Side-chain replacements in a minibinder against a helix-turn-helix regulator

The target is a helix-turn-helix transcriptional regulator from Comamonas.

Target sequence: MEAELQALRAEVGALKEAVTLMARIKGERLTTAQVEERIGRTRQTIMAMVRRGDFPEPCKDGRWLLSDILEWEADKKR

Starting minibinder sequence: MSKADLKAIVAILKSLVKVVKDSIEAELAHPEKYSKATVRKLKNMYAILSKSGARLDSVQARLDKLEANQ

Predicted starting complex, target first:
């Protein structure tokens, strides 16, 4: 039980690294509307979170890197 | 990290794999728009993501098995 759970933690960690790297290399970006749908929050709430430092900042074009969104989602689970 | 936390992270990662693979598929539908090197890179990334997706499915099944044994 404990050994299997620990093995699964390690595998998830490795997969997180690999998938995040692929998303970063690809450079996929999400529009504000796509972030709203994914996160389940309004644009107003998301931008307030950005101002507080509670959400990743968008790129200069107003879109978010998908890898940044992933990292934020994964960190929020801690 | 709890089993519930791991399941949530796996779901997030599976969603990401799907998003990036779909984007690559759309690009590879029109490979004439890219250099041969870029097409090769896209195919390589797609293969890596496909393997990662399969590993995520395996991890999900293993987590489900742990819950069933409680």
């Amino acid at each position: 039980m404990e050994a299997e759970l620990q093995a699964l933690r390690a595998e998830v960690g490795a997969l997180k690294e690999a998938v995040t790297l692929m998303a970063r290399i690809k450079g996929e970006r999400l529009t504000t509307a796509q972030v709203e749908e994914r996160i389940g929050r309004t644009r107003q709430t998301i931008m307030a979170m950005v101002r507080r430092g509670d959400f990743p900042e968008p790129c200069k074009d107003g879109r978010w890197l998908l890898s940044d969104i992933l990292e934020w989602e994964a960190d929020k689970k801690r | 990290m709890s089993k519930a936390d791991l399941k949530a992270i796996v779901a997030i990662l599976k969603s990401l794999v799907k998003v990036v693979k779909d984007s690559i598929e759309a690009e590879l539908a029109h490979p004439e728009k890219y250099s041969k090197a870029t097409v090769r890179k896209l195919k390589n990334m797609y293969a890596i993501l496909s393997k990662s997706g399969a590993r995520l499915d395996s991890v999900q099944a293993r987590l489900d098995k742990l819950e069933a044994n409680q």

All structures and binding outcomes here are computed predictions, and none has been checked by experiment.

What happens if we make Lys3→Tyr in the binder's first helix? Predicted affinity is essentially unchanged, and the starting design remains the parent sequence. Tyrosine rests against target Leu5 as lysine does, and a new salt bridge between binder Arg62 and target Glu11 brings no evident advantage.

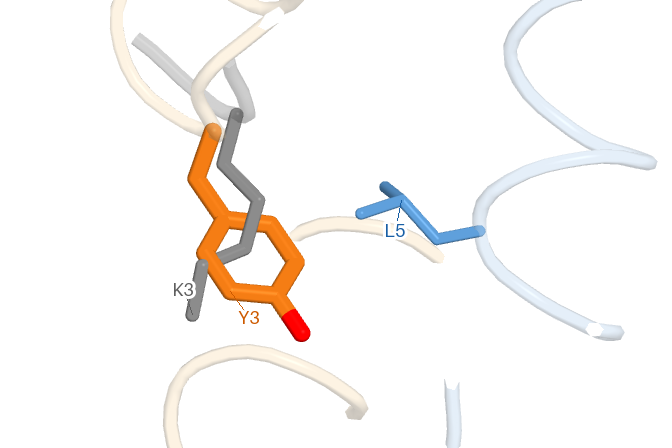
Lys3→Tyr beside target Leu5, with the old side chain gray, the new one orange and the target blue. In every panel, a dashed line is a polar contact in that particular model; a bond that most other predictions lack is treated as absent in the text.

How does the first helix take a charge, with Ile12→Lys? Predicted binding stays about the same, so the parent sequence stands. Isoleucine touches target Leu70 and Glu73, whereas lysine finds no lasting partner, and binder Leu13 also loses target Leu70. The contacts do not explain why this is tolerated.

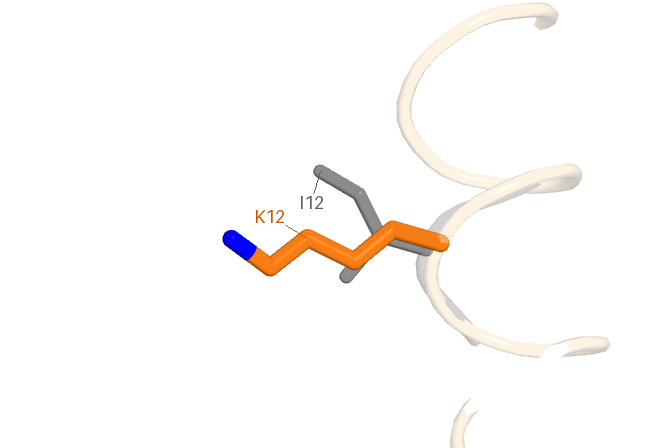
Ile12→Lys, with the old binder laid onto the new pose and no target residue near enough to draw.

What about Met1→Pro and Val20→Leu together? The pair is predicted to stabilize the complex and enters the parent sequence. Proline keeps the backbone hydrogen bond to target Arg9 and also nestles against that residue. In the first helix, leucine retains valine's contacts with target Ala23 and Lys26 and extends to Met22, Glu28 and Leu66, while binder Leu6 gains target Leu8. Fuller packing is a plausible reason, though neither replacement can be credited alone.

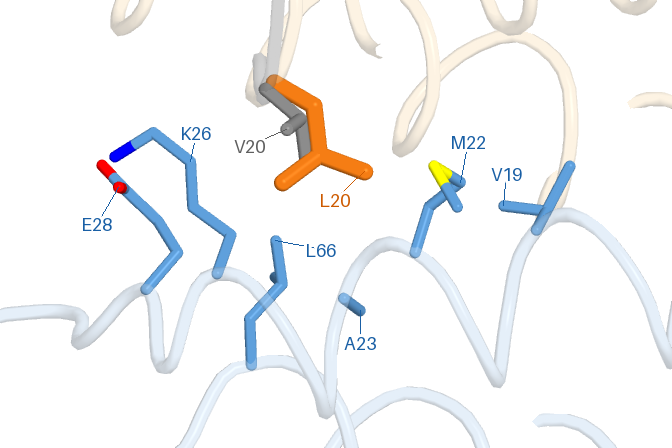
Val20→Leu among target Val19, Met22, Ala23, Lys26, Glu28 and Leu66.

Suppose we make Glu27→Tyr, near the end of the first helix? Predicted binding is weaker, and glutamate stays. Tyrosine lies against target Lys26 but cannot form glutamate's salt bridge with it, which suggests that the charge matters. Elsewhere, binder Leu13 and Val19 lose target Leu70 and Leu66, respectively, although the binder's own Leu66 gains target Leu8.

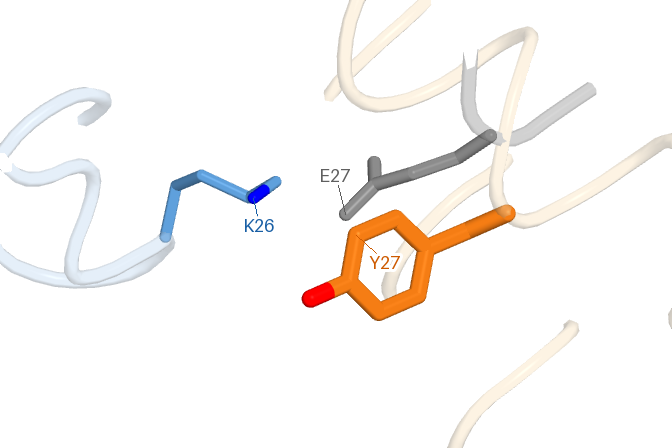
Glu27→Tyr next to target Lys26.

Does the position of a branch matter in the second helix, as in Leu63→Ile? This round leaves predicted affinity about level, and the parent sequence keeps leucine. Both isomers offer target Leu8 a hydrophobic surface. Binder Leu20 parts from target Lys26, and binder Val59 from target Leu8, at no apparent cost.

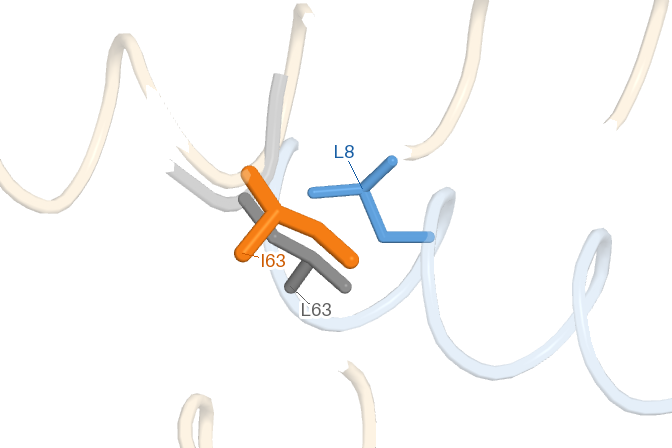
Leu63→Ile beside target Leu8.

What would you expect from Pro1→Gln with Met45→His? Together they are predicted to diminish binding, and neither is kept. Glutamine preserves the backbone hydrogen bond to target Arg9 without proline's packing. In the second helix, methionine spans target Met22 and Lys26, while the more polar histidine reaches only Met22. Binder Leu6, Leu20 and Ile48 also lose some contact, so a looser interface may be responsible, arising from either replacement or both.

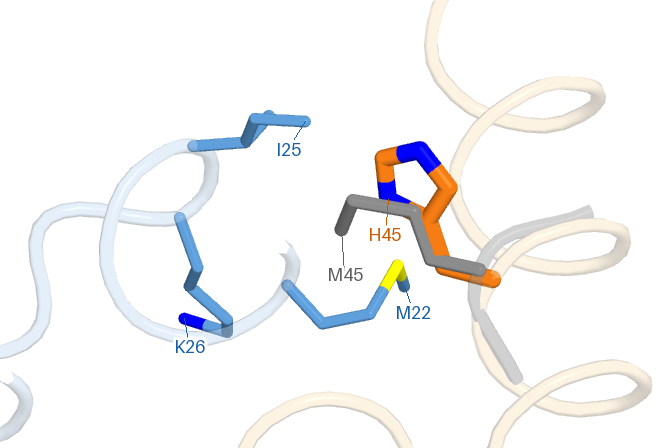
Met45→His near target Met22, Ile25 and Lys26.

How about a replacement in each helix, Ser23→Tyr and Arg55→Asn? Predicted affinity decreases sharply, and the pair is dropped. In the parent sequence, serine hydrogen-bonds to target Lys26 and Glu28, while arginine forms a salt bridge with target Glu11 and leans on Leu15. The variant cannot be placed reliably on the target, so its contacts are unknown. Crowding by the ring and loss of the charge are only possible explanations.

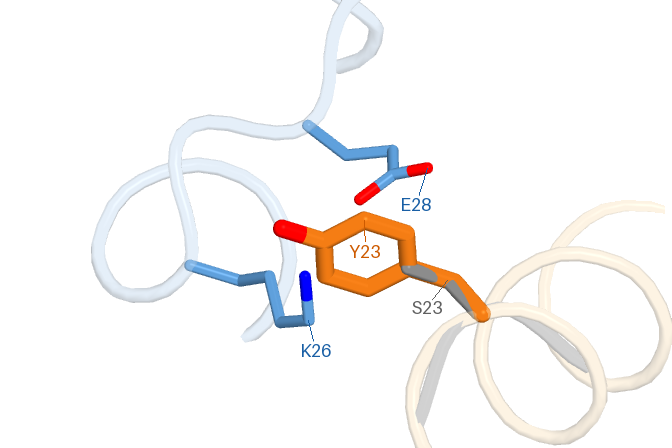
Ser23→Tyr near target Lys26 and Glu28, with the variant laid onto the earlier design's pose.

Where do Glu27→Val and Ser52→Ala take us? This variant is expected to be a weaker binder and is set aside. Valine gives up the salt bridge to target Lys26 and makes no consistent contact instead. Position 52, in the second helix, only grazes target Leu15 and Val19 with either side chain, and binder Leu6 loses target Leu8. The missing salt bridge would fit the earlier tyrosine result, though this round does not isolate it.

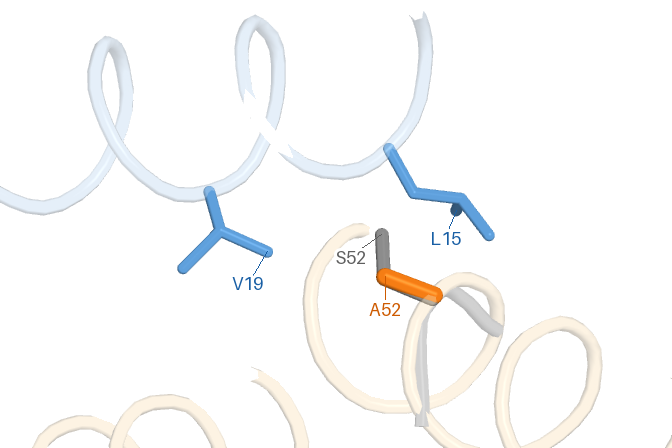
Ser52→Ala near target Leu15 and Val19.

What follows from Asp5→Leu and Leu13→Lys, both in the first helix? They are predicted to destabilize the complex severely, so the parent sequence holds. Position 5 loses its faint contact with target Lys77. Binder Leu13 sits among target Leu15, Lys16, Val19 and Leu70, whereas lysine meets target Leu8 and Leu15 in a different binding pose. A charge probably suits that largely hydrophobic patch poorly, although the other replacement may contribute.

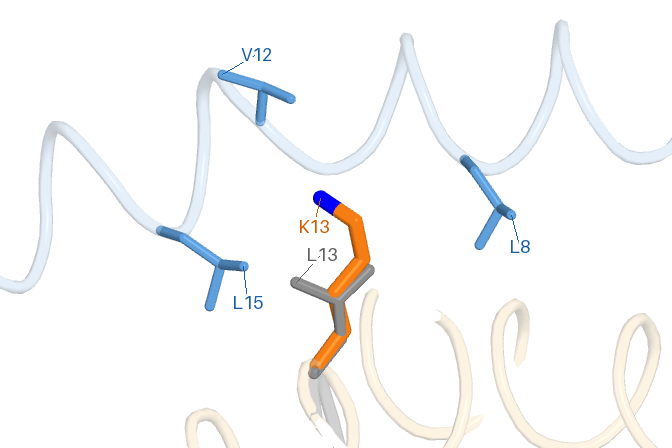
Leu13→Lys with target Leu8, Val12 and Leu15, the old binder laid onto the new pose.

And if the second helix carries Arg62→Val? Predicted affinity decreases, and arginine is retained. Its long side chain both covers target Leu8 and forms a salt bridge with target Glu4. The short, neutral valine merely touches Glu4, and the binder sits differently, suggesting that arginine helps to position this end of the helix.

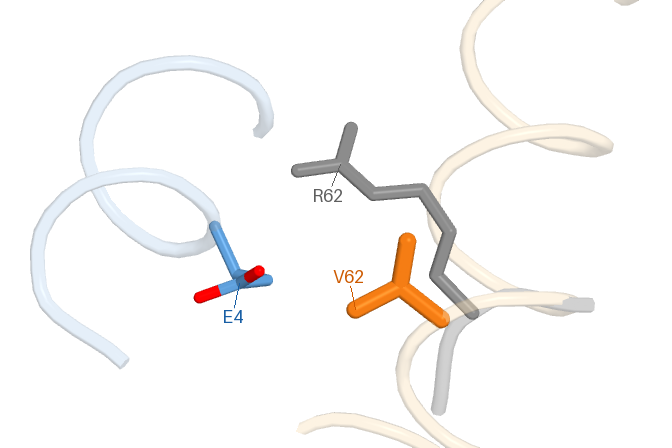
Arg62→Val beside target Glu4, with the old binder laid onto the new pose.

What does one more carbon do in the first helix, with Val19→Ile? It is predicted to boost binding, and isoleucine joins the parent sequence. Both side chains meet target Leu66, and binder Leu20 actually loses target Lys26. Isoleucine may fill the space more snugly, but no new partner accounts for the gain.

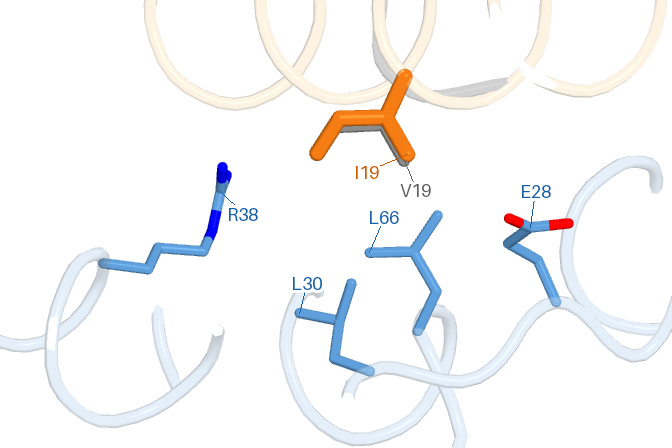
Val19→Ile among target Glu28, Leu30, Arg38 and Leu66.

How would Leu20→Tyr fare alongside Leu56→Ile? Predicted binding is much weaker, and both leucines stay. Tyrosine keeps target Ala23 and Leu66 and trades Glu28 for Lys26, while position 56 in the second helix still meets target Leu15. Nearby, binder Ser15 loses its hydrogen bond to target Arg38, and binder Leu13 and Leu16 lose target Leu70 and Leu66, respectively. The bulky ring may lever the first helix away, though the two replacements cannot be separated here.

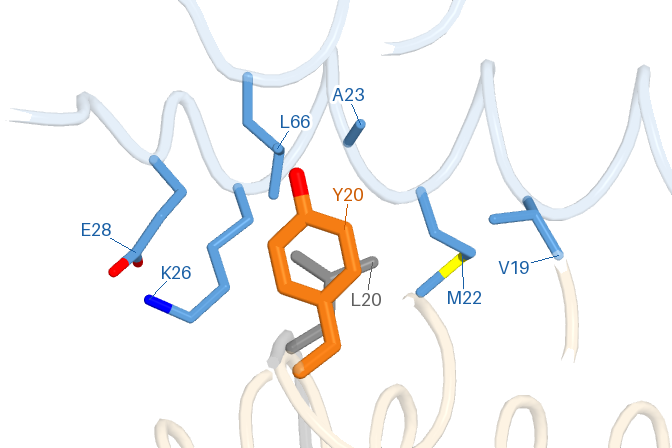
Leu20→Tyr among target Val19, Met22, Ala23, Lys26, Glu28 and Leu66.

What if Ile24→Glu puts an acid farther along the first helix? The result is expected to be a weaker binder and is not carried forward. Yet glutamate keeps isoleucine's contact with target Lys26 and adds a salt bridge to it, and binder Leu20 regains that lysine. The contacts leave the decline unexplained. In general, a salt bridge need not repay the cost of stripping water from its charges.

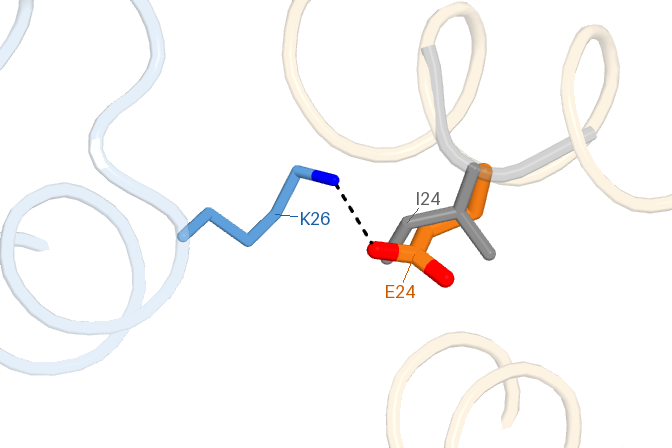
Ile24→Glu next to target Lys26.

And the same exchange in the second helix, Ile48→Glu? Predicted affinity increases, making this variant the parent sequence. Isoleucine rests on target Met22, which glutamate only brushes, so added contact is not the explanation. Perhaps a polar side chain suits this edge of the interface.

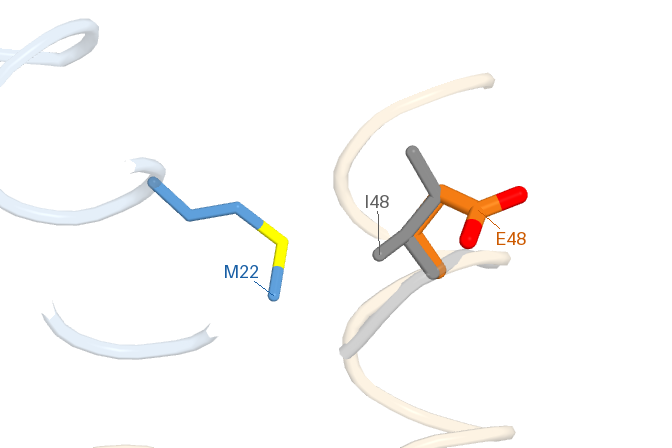
Ile48→Glu beside target Met22.

How does the first helix respond to Ile9→Lys? The replacement is predicted to diminish binding greatly and is discarded. Lysine still reaches target Val12, but binder Ile12 loses target Glu73 and binder Leu13 loses target Leu70. A charge facing hydrophobic Val12 plausibly unsettles the neighbouring turn of helix.

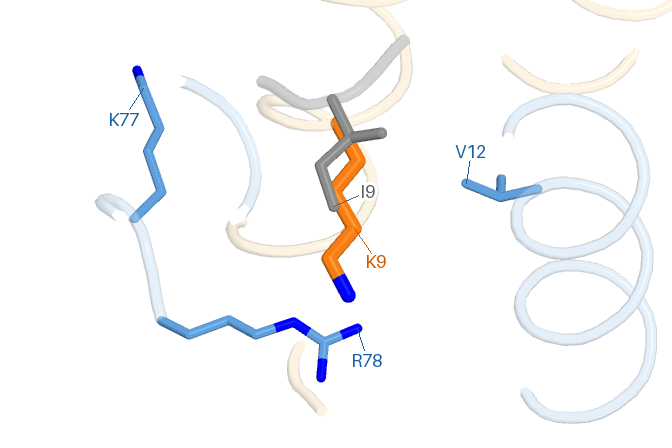
Ile9→Lys with target Val12, Lys77 and Arg78.

What comes of Arg55→Val on its own? Predicted binding hardly changes, and the parent sequence keeps arginine. Valine holds the contact with target Leu15 but loses the salt bridge to target Glu11. Binder Arg62 now pairs with that glutamate and may compensate. Losing this charge therefore seems insufficient to explain the earlier round with Ser23→Tyr and Arg55→Asn.

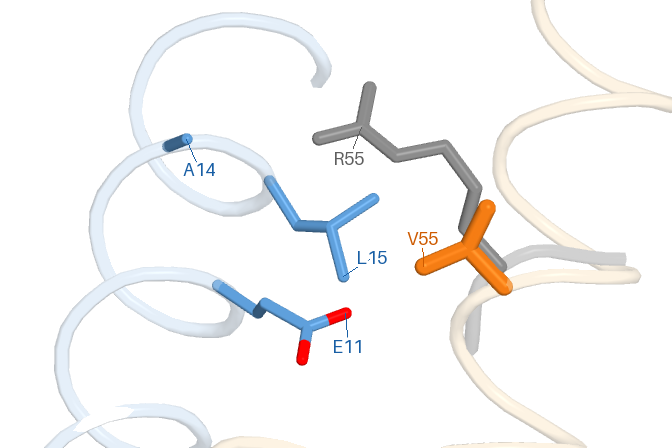
Arg55→Val near target Glu11, Ala14 and Leu15.

What would you predict for Ser15→Met, midway along the first helix? Predicted affinity decreases steeply, so serine remains. Serine hydrogen-bonds to target Arg38, which the longer, nonpolar methionine only skims. Binder Leu13 and Ile19 also lose target Leu70 and Leu66, respectively, suggesting that both small size and hydrogen bonding count here.

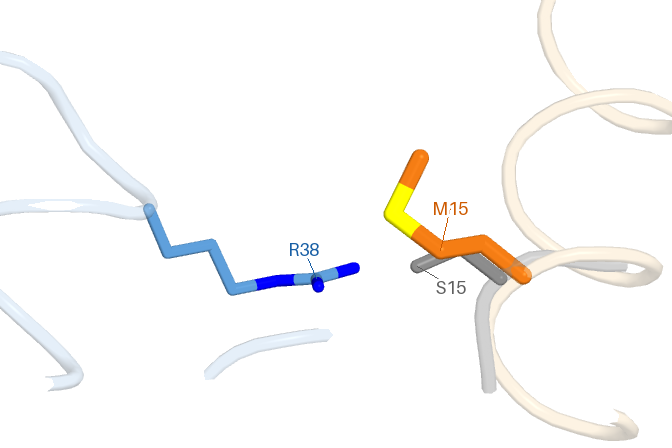
Ser15→Met beside target Arg38.

What happens one residue along, with Leu16→Gly? It is predicted to stabilize the complex, and glycine passes into the parent sequence. Leucine contacts target Val19, Leu66 and Leu70, while glycine scarcely reaches the latter two. Target Leu70 now meets binder Ile12 instead of binder Leu13. Glycine usually costs a helix stability, and the contacts offer no clear reason for the gain, though removing bulk might let the helix settle differently.

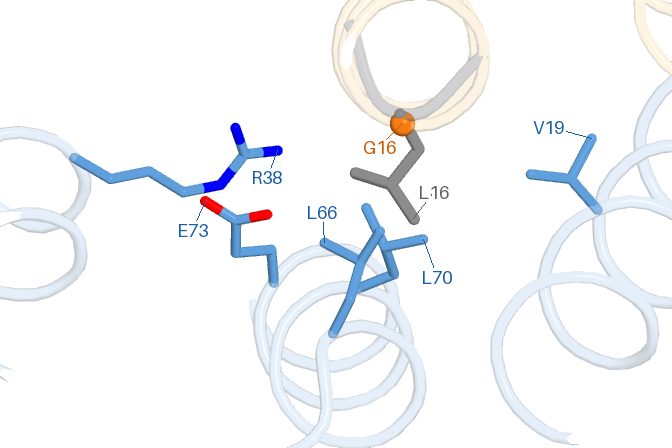
Leu16→Gly among target Val19, Arg38, Leu66, Leu70 and Glu73.

How does one polar side chain compare with another in Ser23→Asn? Predicted affinity is much the same, and serine is kept. Asparagine gives up the hydrogen bond to target Lys26 but keeps the one to Glu28 and lies against that residue. Binder Asp5 gains target Lys77, and binder Leu66 gains target Leu8, so the changes may balance.

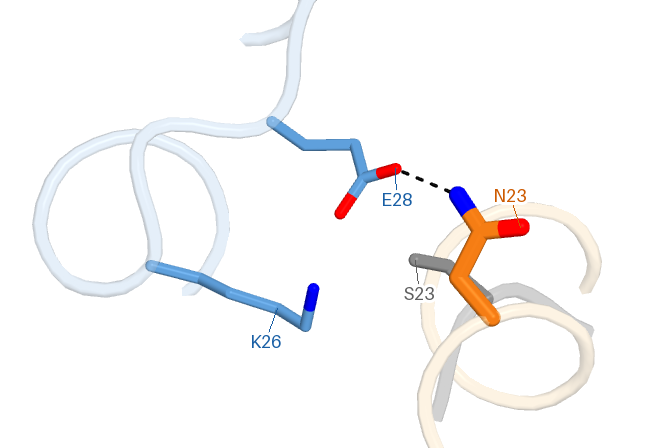
Ser23→Asn near target Lys26 and Glu28.

The best design of the series carries Met1→Pro, Leu16→Gly, Val19→Ile, Val20→Leu and Ile48→Glu. Its interface is modelled with confidence, and it is expected to be a much stronger binder than the starting design.

Final sequence: PSKADLKAIVAILKSGVKILKDSIEAELAHPEKYSKATVRKLKNMYAELSKSGARLDSVQARLDKLEANQ

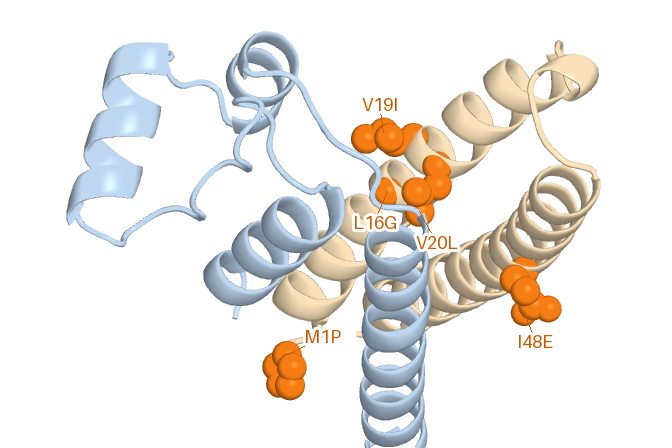
The whole final complex, with the target pale blue, the binder pale orange and the side chains that differ from the start as orange spheres.

So what does this target want from a binder? Along the first helix, the predictions favor aliphatic side chains: binder Ile9 against target Val12, binder Leu13 against target Leu15 and Val19, and binder Ile19 and Leu20 against target Leu66. Between them, they prefer glycine to leucine at position 16. In the second helix, binder Met45 and Leu49 cover target Met22, with glutamate preferred to isoleucine at position 48, while binder Leu56, Val59 and Leu63 continue the hydrophobic face over target Leu15 and Leu8.

The predictions also favor particular polar partners: binder Ser15 for target Arg38, binder Glu27 for target Lys26, binder Arg62 for target Glu4, and serine or asparagine at binder position 23 for target Glu28. Binder positions 3, 12, 55 and 63 tolerate the single replacements tried.

They argue against lysine at binder position 9, methionine at 15, glutamate at 24, and removing the charge at 27 or 62. Lysine at 13, tyrosine at 20 or 23, and histidine at 45 also look unfavorable, though that evidence, like the support for Pro1 and Leu20, comes only from paired replacements.